# Fitting a minibinder to a Bacillota nucleic acid-binding protein

The binder covers a mostly helical surface on its target, a nucleic acid-binding protein from Bacillota, where aliphatic and aromatic side chains lie alongside acidic residues and arginines. The binder itself has 63 residues and three helices. All structures and binding outcomes here come from computational prediction, not measurement.

Target sequence: MEKIVVSDTSPLIGLAHLGLLTIPKMLWGKLYIPNAVFAEVLRKSPGREEVQRAVSDGWIIVKKVNDMATVKILNEVFGPGESECFVLVRELKAHLLVMDEKRGRKAAKRFGFRLTGTVGILTTAVEKGLLQAEDMPALLKKLKDCGFRLSNDLVRQFAGS

Starting binder: SLEEELRAQLRELRRRFRASGGRSPRIASKIRLAEESIGNPDAEIFLRVYLEQIAKSLAEALR

Here is the predicted structure of the unmutated complex.
Amino acid sequence: MEKIVVSDTSPLIGLAHLGLLTIPKMLWGKLYIPNAVFAEVLRKSPGREEVQRAVSDGWIIVKKVNDMATVKILNEVFGPGESECFVLVRELKAHLLVMDEKRGRKAAKRFGFRLTGTVGILTTAVEKGLLQAEDMPALLKKLKDCGFRLSNDLVRQFAGS
Amino acid sequence: SLEEELRAQLRELRRRFRASGGRSPRIASKIRLAEESIGNPDAEIFLRVYLEQIAKSLAEALR
């Protein structure tokens, strides 16, 4: 049975920069994003064309959030993409939320959501044989160079292996 | 229950807001939205974070 996985914007952009946007497809078959995340991808982000292609191909599914009243509450605290992700996880009873932003991740844990992030996707891909562990230092460097904030512990984990 | 906890938190925030003079339309609006959302089970799991944000906004307004 396929997992229901919801993603925020940053993981899509990060994976697209690496040329690895199809990894979520290989791992889970489908990936769900709320309308606000898709709008963010379309506006100014590199990787827009790759995400649009994935939507057209039917494996990234753009979903409208039904409970906009709750989204309004969350928008007082979080950005539109994060707020719609949180509500969408609940509406779909998603197994996993993919989110990189620190405040959003902390809140998602308090809401009881299971989480991963861009690096977690890469790690899982290595475990599944879709990526080689030897490639991880270069991939993490590329993420850092495009503005991802990576913990020193995470970087050391792969430098010492 | 979660609803009871949230109502108690909201009562305390309303008390603090009134004691501060109730001068911020922005904080008043946030309190009303929280009141309207308590009792909706679909919103309640998120309201702890929202109420904490109201408390921070109130504390900042009192500085």
């Amino acid at each position: 049975m396929e997992k229901i996985v919801v993603s925020d914007t940053s993981p899509l952009i990060g994976l697209a920069h690496l040329g690895l946007l199809t990894i979520p497809k290989m791992l889970w078959g489908k990936l769900y994003i709320p309308n606000a995340v898709f709008a963010e991808v379309l506006r100014k982000s590199p990787g827009r064309e790759e995400v649009q292609r994935a939507v057209s191909d039917g494996w990234i599914i753009v979903k409208k959030v039904n409970d906009m009243a709750t989204v309004k509450i969350l928008n007082e605290v979080f950005g539109p993409g994060e707020s719609e992700c949180f509500v969408l996880v609940r509406e779909l009873k998603a197994h996993l939320l993919v989110m990189d932003e620190k405040r959003g991740r902390k809140a998602a844990k308090r809401f009881g959501f299971r989480l991963t992030g861009t690096v977690g996707i890469l790690t899982t891909a290595v475990e599944k044989g879709l990526l080689q562990a030897e490639d991880m230092p270069a991939l993490l460097k590329k993420l850092k160079d495009c503005g991802f904030r990576l913990s020193n512990d995470l970087v050391r984990q792969f430098a010492g292996s | 229950s979660l609803e009871e906890e949230l109502r108690a938190q909201l009562r305390e925030l309303r008390r603090r807001f009134r004691a501060s003079g109730g001068r911020s339309p922005r904080i008043a609006s946030k309190i009303r939205l929280a009141e309207e959302s308590i009792g909706n089970p679909d919103a309640e799991i998120f309201l702890r974070v929202y109420l904490e944000q109201i408390a921070k906004s109130l504390a900042e307004a009192l500085r």

Each step compares a set of swaps with the reference, the best design so far, which is initially the starting binder. Target residues are marked as such; all others are the binder's.

## Step 1: Ala43 to Tyr, Ile45 to Lys, Val49 to Gln

On helix 3, Ala43 grazes target Thr70 and Arg90, Ile45 rests on target Arg90 and Phe113, and Val49 meets target Phe78 and Phe111. Gain, loss or no change from these swaps?

Result: A large predicted loss, with no reliable pose. Plausibly, lysine is repelled by target Arg90, and glutamine suits the aromatic rings poorly.

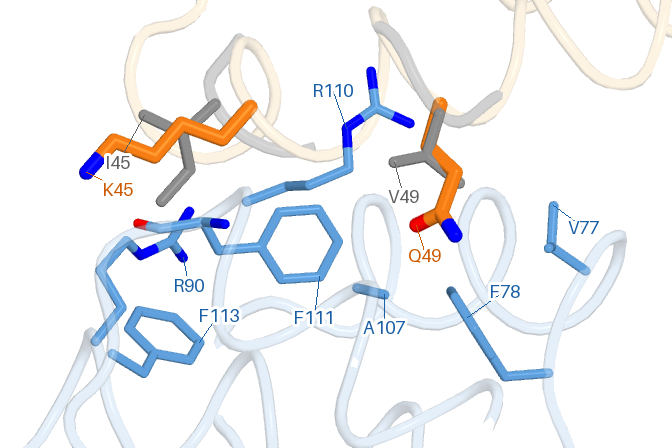
Val49 to Gln and Ile45 to Lys, overlaid on the reference pose near target Phe78, Arg90, Phe111 and Phe113, with old side chains gray, new ones orange and target residues blue. Throughout, dashed lines are the polar contacts of just the one model drawn; the text follows the consensus of the predictions, so the two can differ.

## Step 2: Lys30 to Trp, Leu33 to Pro, Ala43 to Leu

On helix 2, Lys30 brushes target Glu76 and Leu33 leans on target Ile73; Ala43 skims target Thr70 and Arg90. Would this variant outcompete the reference?

Result: No, it is predicted to lose. Its placement is uncertain, but proline, which lacks a backbone amide hydrogen, may disrupt helix 2.

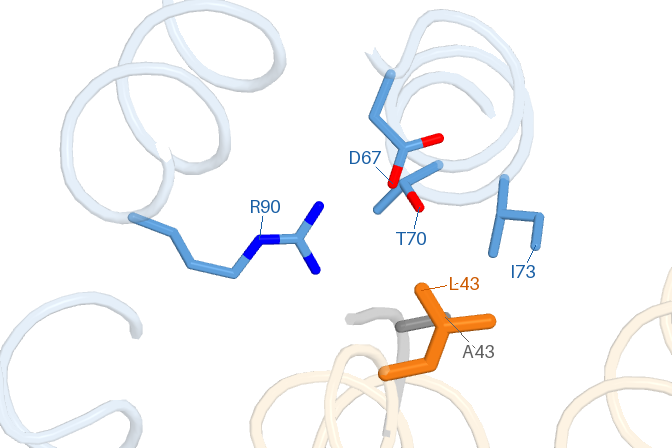
Ala43 to Leu near target Asp67, Thr70, Ile73 and Arg90.

## Step 3: Leu33 to Gln, Asp42 to Pro, Glu52 to Asp

Leu33 touches target Ile73. On helix 3, Asp42 sits near target Asp67 and makes a backbone hydrogen bond with target Arg90, while Glu52 forms a salt bridge with target Arg110. What's the likely effect?

Result: Likely a loss in predicted binding. No dependable pose emerges. Glutamine may offer a poorer nonpolar contact, and the shorter aspartate may struggle to reach target Arg110.

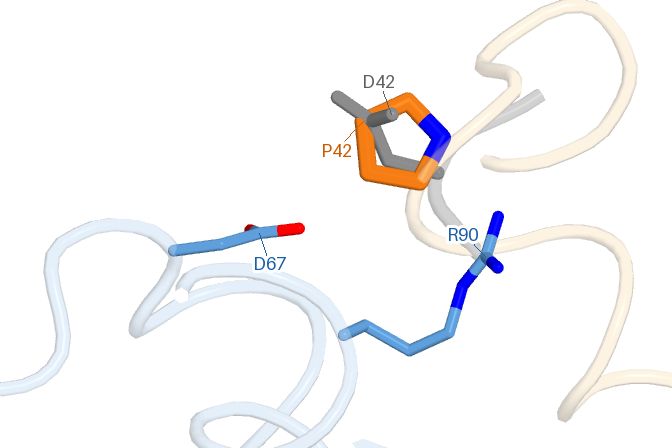
Asp42 to Pro beside target Asp67 and Arg90.

## Step 4: Lys30 to Arg, Asn40 to Ser, Leu47 to Asn

Lys30 lightly touches target Glu76, loop residue Asn40 grazes target Thr70, and Leu47 on helix 3 lies against target Ile73. Do these swaps bring stronger binding than the reference's?

Result: No, predicted binding weakens sharply, and the binder cannot be placed reliably. Trading leucine for polar asparagine is the biggest chemical change, making it a suspect, though an unproven one.

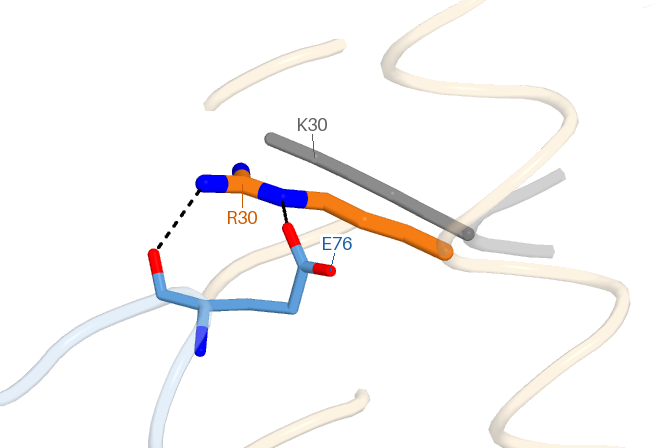
Lys30 to Arg beside target Glu76.

## Step 5: Ala43 to Asp, Phe46 to Asp, Glu52 to Ser

Phe46 on helix 3 nestles among target Thr70, Leu74, Phe86, Val87, Phe111 and Phe113. Ala43 brushes target Thr70 and Arg90, and Glu52 pairs with target Arg110. In which direction, if any, does binding move?

Result: Downward: modelled binding deteriorates greatly, leaving no trustworthy pose. Burying aspartate in a largely nonpolar pocket is probably costly, and serine cannot form the salt bridge.

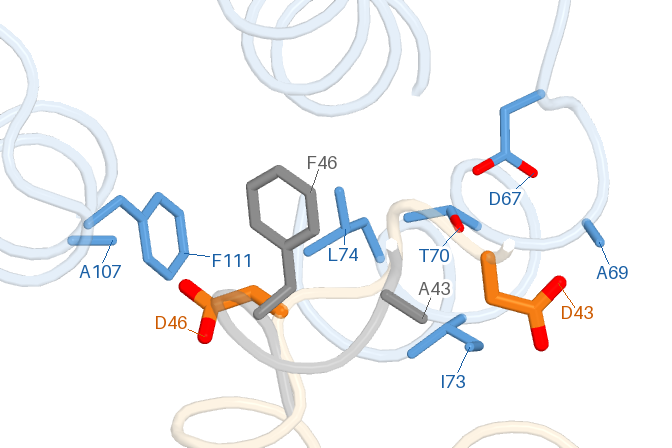
Phe46 to Asp and Ala43 to Asp, overlaid on the reference pose near target Asp67, Thr70, Leu74 and Phe111.

## Step 6: Phe46 to Gln, Tyr50 to Leu

Phe46 occupies the pocket by target Leu74, while Tyr50, one helical turn along, lies on target Ile73 and Glu76. Is this pair an upgrade over the reference?

Result: No, it's a large predicted downgrade, without a settled pose. Both aromatic rings are gone, and their smaller replacements probably cover this surface less well.

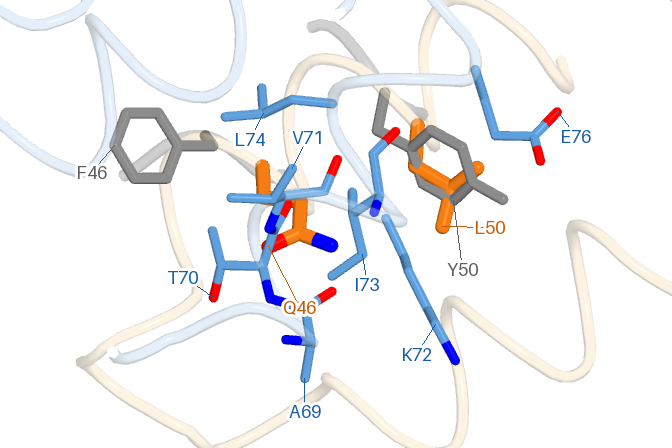
Phe46 to Gln and Tyr50 to Leu, overlaid on the reference pose near target Thr70, Ile73, Leu74 and Glu76.

## Step 7: Phe46 to Gln, Glu52 to Ser, Gln53 to Asp

Along helix 3, Phe46 sits in its pocket, Glu52 bridges to target Arg110, and Gln53 rests on target Val77. Gain, loss or no change?

Result: A large computed loss, with the new contacts uncertain. Each variant lacking Phe46 fares much worse, suggesting that the pocket needs a large nonpolar occupant, although none changes Phe46 alone.

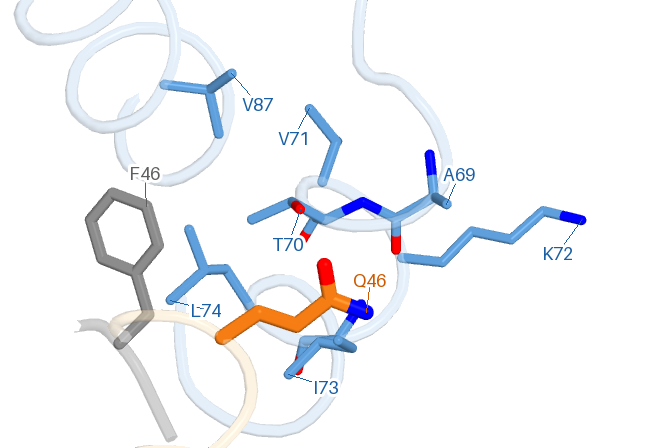
Phe46 to Gln, overlaid on the reference pose near target Thr70, Leu74 and Val87.

## Step 8: Asp42 to Glu, Ala43 to Leu, Glu52 to Leu

Asp42 lies by target Asp67 and Arg90, Ala43 skims target Thr70 and Arg90, and Glu52 pairs with target Arg110. Would this variant outcompete the reference?

Result: No, it is expected to lose badly, and it finds no convincing pose. Leu52 cannot make the salt bridge, Glu42 retains a possibly repulsive charge, and Leu43 may crowd the interface.

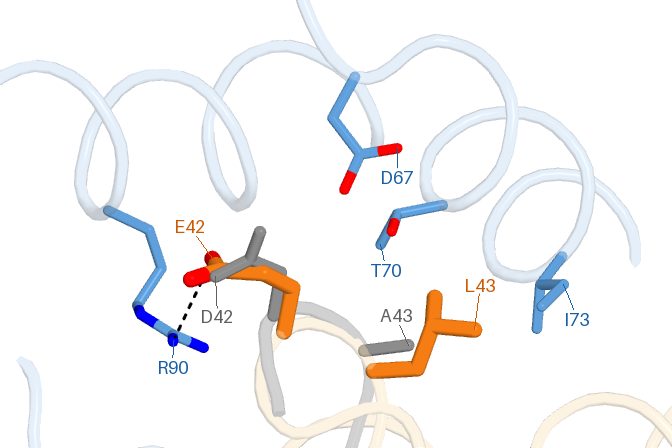
Asp42 to Glu and Ala43 to Leu near target Asp67, Thr70 and Arg90.

## Step 9: Ala43 to Ser, Ile45 to Pro, Ala61 to Glu

Ala43 grazes target Thr70 and Arg90, and Ile45 meets target Arg90 and Phe113. Ala61, late in helix 3, makes no lasting target contact. What's the likely effect?

Result: Likely a loss in computed binding. The pose is unresolved, but proline could distort helix 3 while giving up isoleucine's packing.

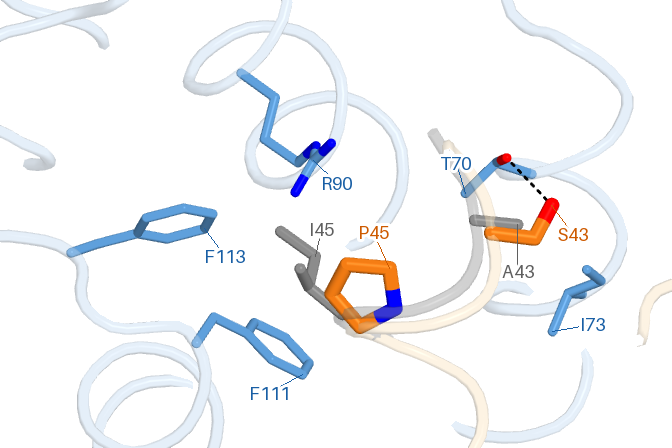
Ile45 to Pro and Ala43 to Ser near target Thr70, Arg90 and Phe113.

## Step 10: Ser37 to Met, Tyr50 to Phe, Gln53 to His

Ser37 on helix 2 just reaches target Ile73, Tyr50 covers target Ile73 and Glu76, and Gln53 touches target Val77. Do these swaps bring stronger binding?

Result: Yes, much stronger binding is predicted, and this variant becomes the reference. Met37 settles against target Ala69, and Phe50 keeps the ring's contacts. His53 lies against target Glu76 and Val77, hydrogen-bonding to that glutamate's backbone. The added contacts at positions 37 and 53 plausibly explain the gain, though no swap is isolated.

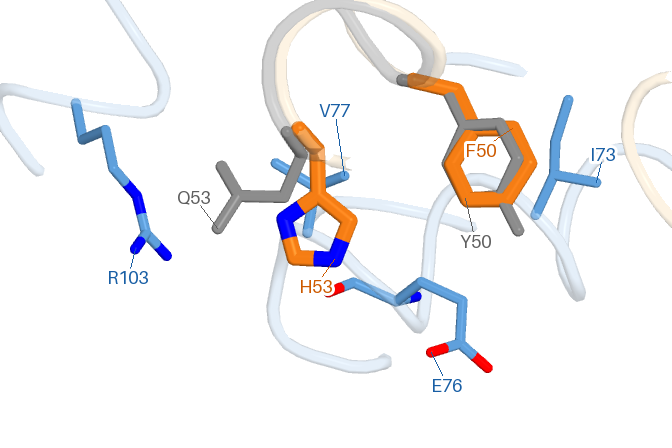
Tyr50 to Phe and Gln53 to His near target Ile73, Glu76 and Val77.

## Step 11: Ile38 to Leu, Arg63 to Gln

Neither Ile38 on helix 2 nor Arg63 at the chain's end consistently touches the target. Is this pair an upgrade?

Result: No, it's a predicted downgrade. Neither new residue engages the target. Elsewhere, Asp42 trades packing against target Arg90 for a salt bridge with it, and Ile45 gains contact with the same arginine. These contacts do not explain the loss.

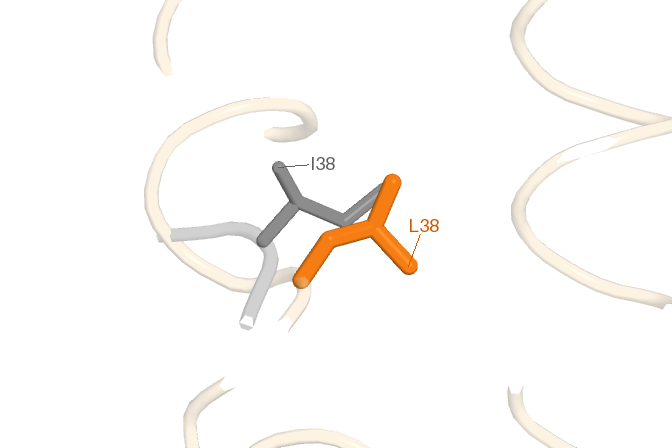
Ile38 to Leu, with no target residue near enough to draw.

## Step 12: Leu33 to Ile, Asp42 to Gly, Phe50 to Tyr

Leu33 rests on target Ile73, and Phe50 on target Ile73 and Glu76. Asp42, close to the like charge of target Asp67, meets target Arg90 through packing and a backbone hydrogen bond. Which way, if any, does binding move?

Result: Upward: modelled binding improves, and all three swaps enter the reference. Ile33 only grazes target Ile73, Gly42 keeps the backbone bond, and Tyr50 adds a hydrogen bond to target Glu76. His53 now bonds to that glutamate's side chain instead of its backbone.

Elsewhere, Val49 gains target Val77, Leu47 leaves target Ile73, and Arg48 approaches the like-charged target Arg110. Relief of acid-acid repulsion and the new hydroxyl bond may both contribute to the gain.

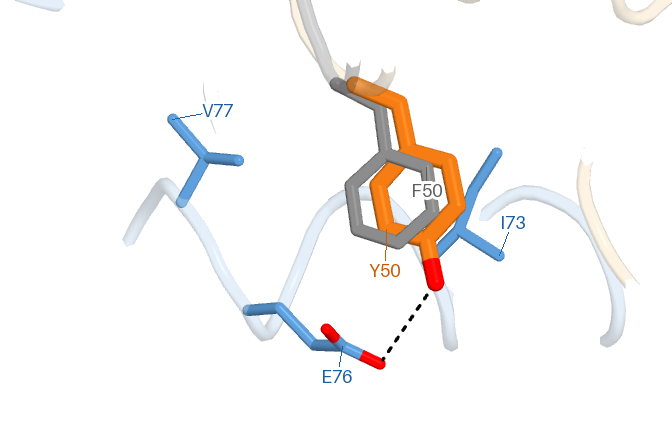
Phe50 to Tyr near target Ile73, Glu76 and Val77.

## Step 13: Ile33 to Lys, Glu44 to Leu

Ile33 brushes target Ile73, while Glu44 on helix 3 has no regular target partner. Gain, loss or no change?

Result: A predicted gain, and both swaps join the reference. Lys33 lies along target Ile73 and forms a salt bridge with target Glu76; Leu44 stays off the interface. Asn40 gains a hydrogen bond to target Thr70, while Met37 loses contact with that threonine, Val49 leaves target Val77, and His53 loses its bond to target Glu76. Lysine probably fits because its hydrocarbon stem suits the isoleucine and its charged tip the glutamate, though Leu44 could help indirectly.

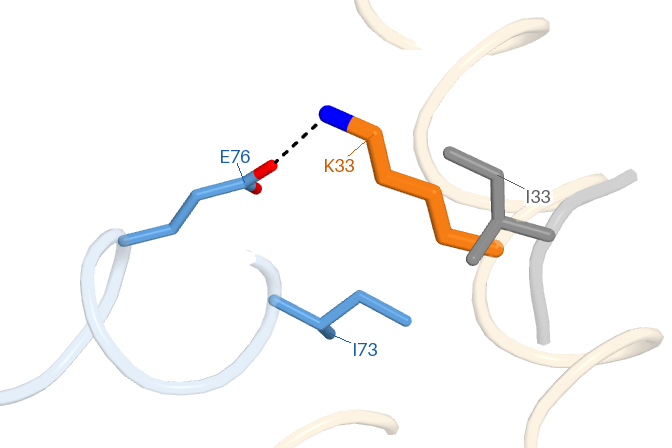
Ile33 to Lys beside target Ile73 and Glu76.

## Step 14: Tyr50 to Phe, Lys56 to Arg, Ser57 to Lys

Tyr50 covers target Ile73 and Glu76, hydrogen-bonding to the latter. Lys56 and Ser57, further along helix 3, lack stable target contacts. Would this variant outcompete the reference?

Result: No, the prediction is that it would lose. Phe50 keeps the packing but not the hydrogen bond, and the other swaps add no contacts. The missing hydroxyl is a plausible cause.

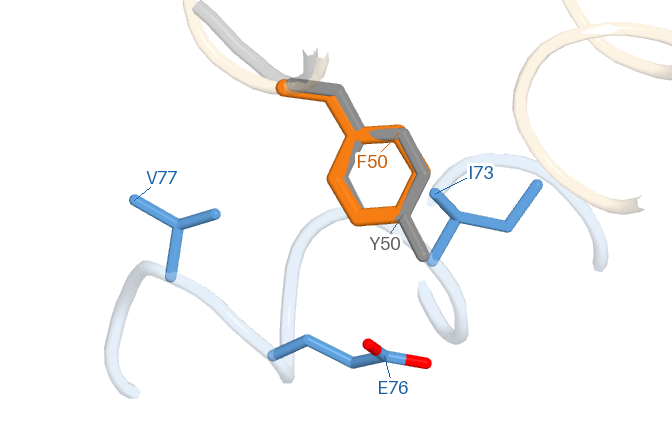
Tyr50 to Phe near target Ile73, Glu76 and Val77.

## Step 15: Arg16 to Ala, Lys56 to Arg

Neither Arg16 on helix 1 nor Lys56 keeps contact with the target. What's the likely effect?

Result: Likely no real change in predicted binding, so the reference stays. Both new residues remain outside the interface, and Arg56 now looks a less likely cause of the loss in step 14.

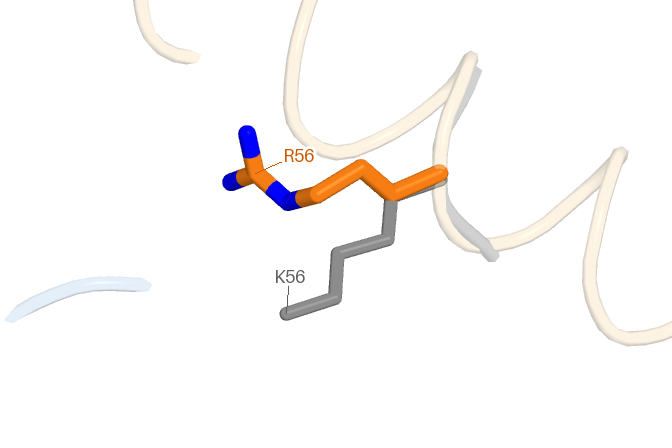
Lys56 to Arg, with no target residue close enough to show.

## Step 16: Leu13 to Ile, Glu35 to Arg, Tyr50 to Phe

Leu13 on helix 1 and Glu35 on helix 2 have no lasting target partners; Tyr50 touches target Ile73 and bonds to target Glu76. Do these swaps bring stronger binding?

Result: No, computed binding weakens. Ile13 and Arg35 gain no contacts, and Phe50 again packs without the hydrogen bond, which may account for the loss.

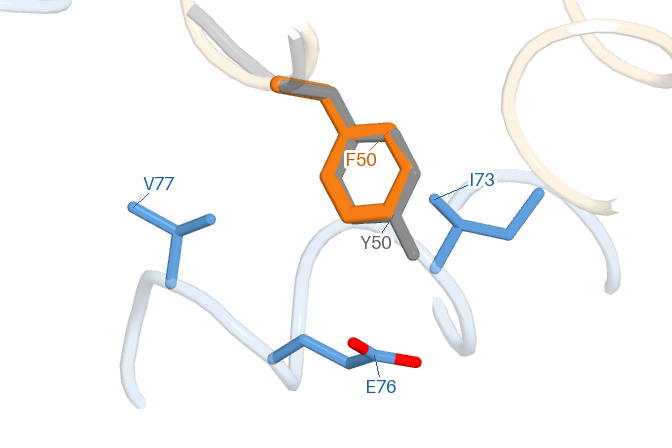
Tyr50 to Phe beside target Ile73, Glu76 and Val77.

## Step 17: Arg23 to Lys, Tyr50 to Phe

Arg23 sits in a loop outside the interface, while Tyr50 lies on target Ile73 and bonds to target Glu76. In which direction, if any, does binding shift?

Result: Downward: predicted binding deteriorates. Lys23 adds no contact, and Phe50 retains only the packing. Three losses with different accompanying swaps point to the hydroxyl. In step 10, where Tyr50 had no such bond to lose, the same swap may have cost little or been outweighed.

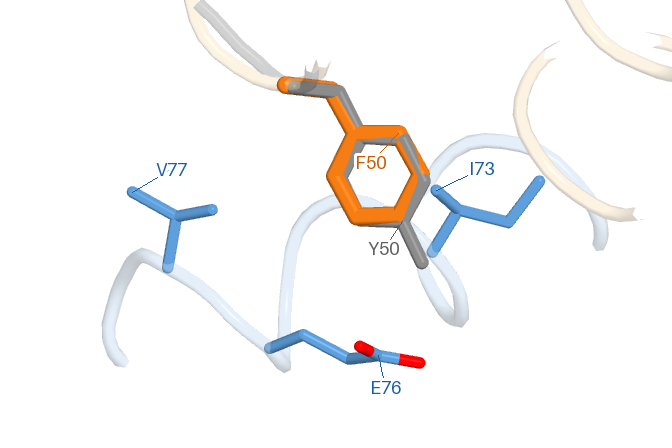
Tyr50 to Phe with target Ile73, Glu76 and Val77.

## Step 18: Arg16 to Ala, Gly39 to Ala

Neither Arg16 on helix 1 nor Gly39 at the end of helix 2 reliably touches the target. Is this pair an upgrade?

Result: No, it's a predicted sideways move, and the reference stays. Neither alanine engages the target, which probably explains why little changes.

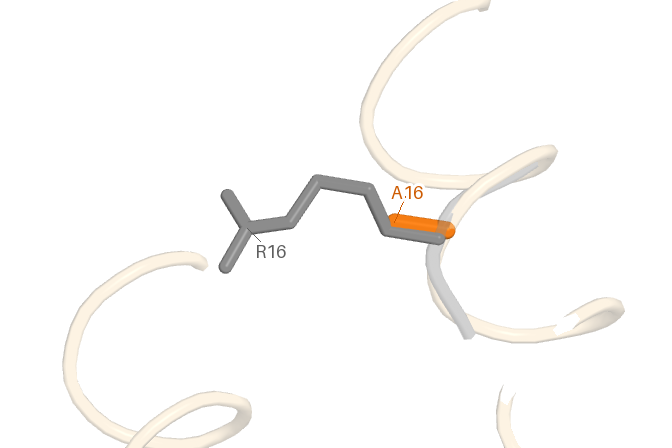
Arg16 to Ala, with no target residue near enough to draw.

## What this target wants from a binder

The best design overall comes from step 13 and is predicted to bind far better than the start, with a confidently modelled interface. It carries Leu33 to Lys, Ser37 to Met, Asp42 to Gly, Glu44 to Leu and Gln53 to His, with position 50 back to tyrosine.

Final binder: SLEEELRAQLRELRRRFRASGGRSPRIASKIRKAEEMIGNPGALIFLRVYLEHIAKSLAEALR

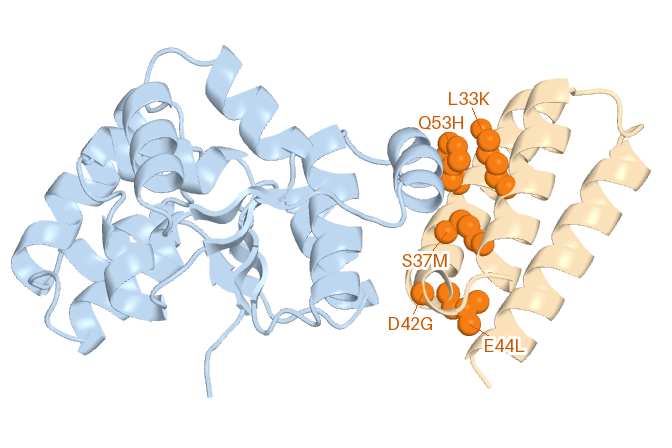
The final complex, with the target pale blue, the binder pale orange and side chains that differ from the start as orange spheres.

Because the swaps come in groups, preferences at single positions are inferences. The predictions favor a nonpolar face on helix 3: Phe46 in the pocket lined by target Leu74, Phe86, Val87, Phe111 and Phe113, flanked by aliphatic Ile45 and Val49.

Around target Ile73 and Glu76, they favor side chains that both pack and make polar bonds, namely Tyr50 and Lys33, with Met37 adding packing and Lys30 a salt bridge. At the edges, the favored design sets His53 against target Val77, pairs acidic Glu52 with target Arg110, hydrogen-bonds Asn40 to target Asp67 and Thr70, and keeps position 42 small and uncharged.

The predictions argue against polar replacements at positions 45, 46, 47 and 49, proline in the contacting helices, bulk at position 43, and giving up either the Glu52 salt bridge or the Tyr50 hydrogen bond.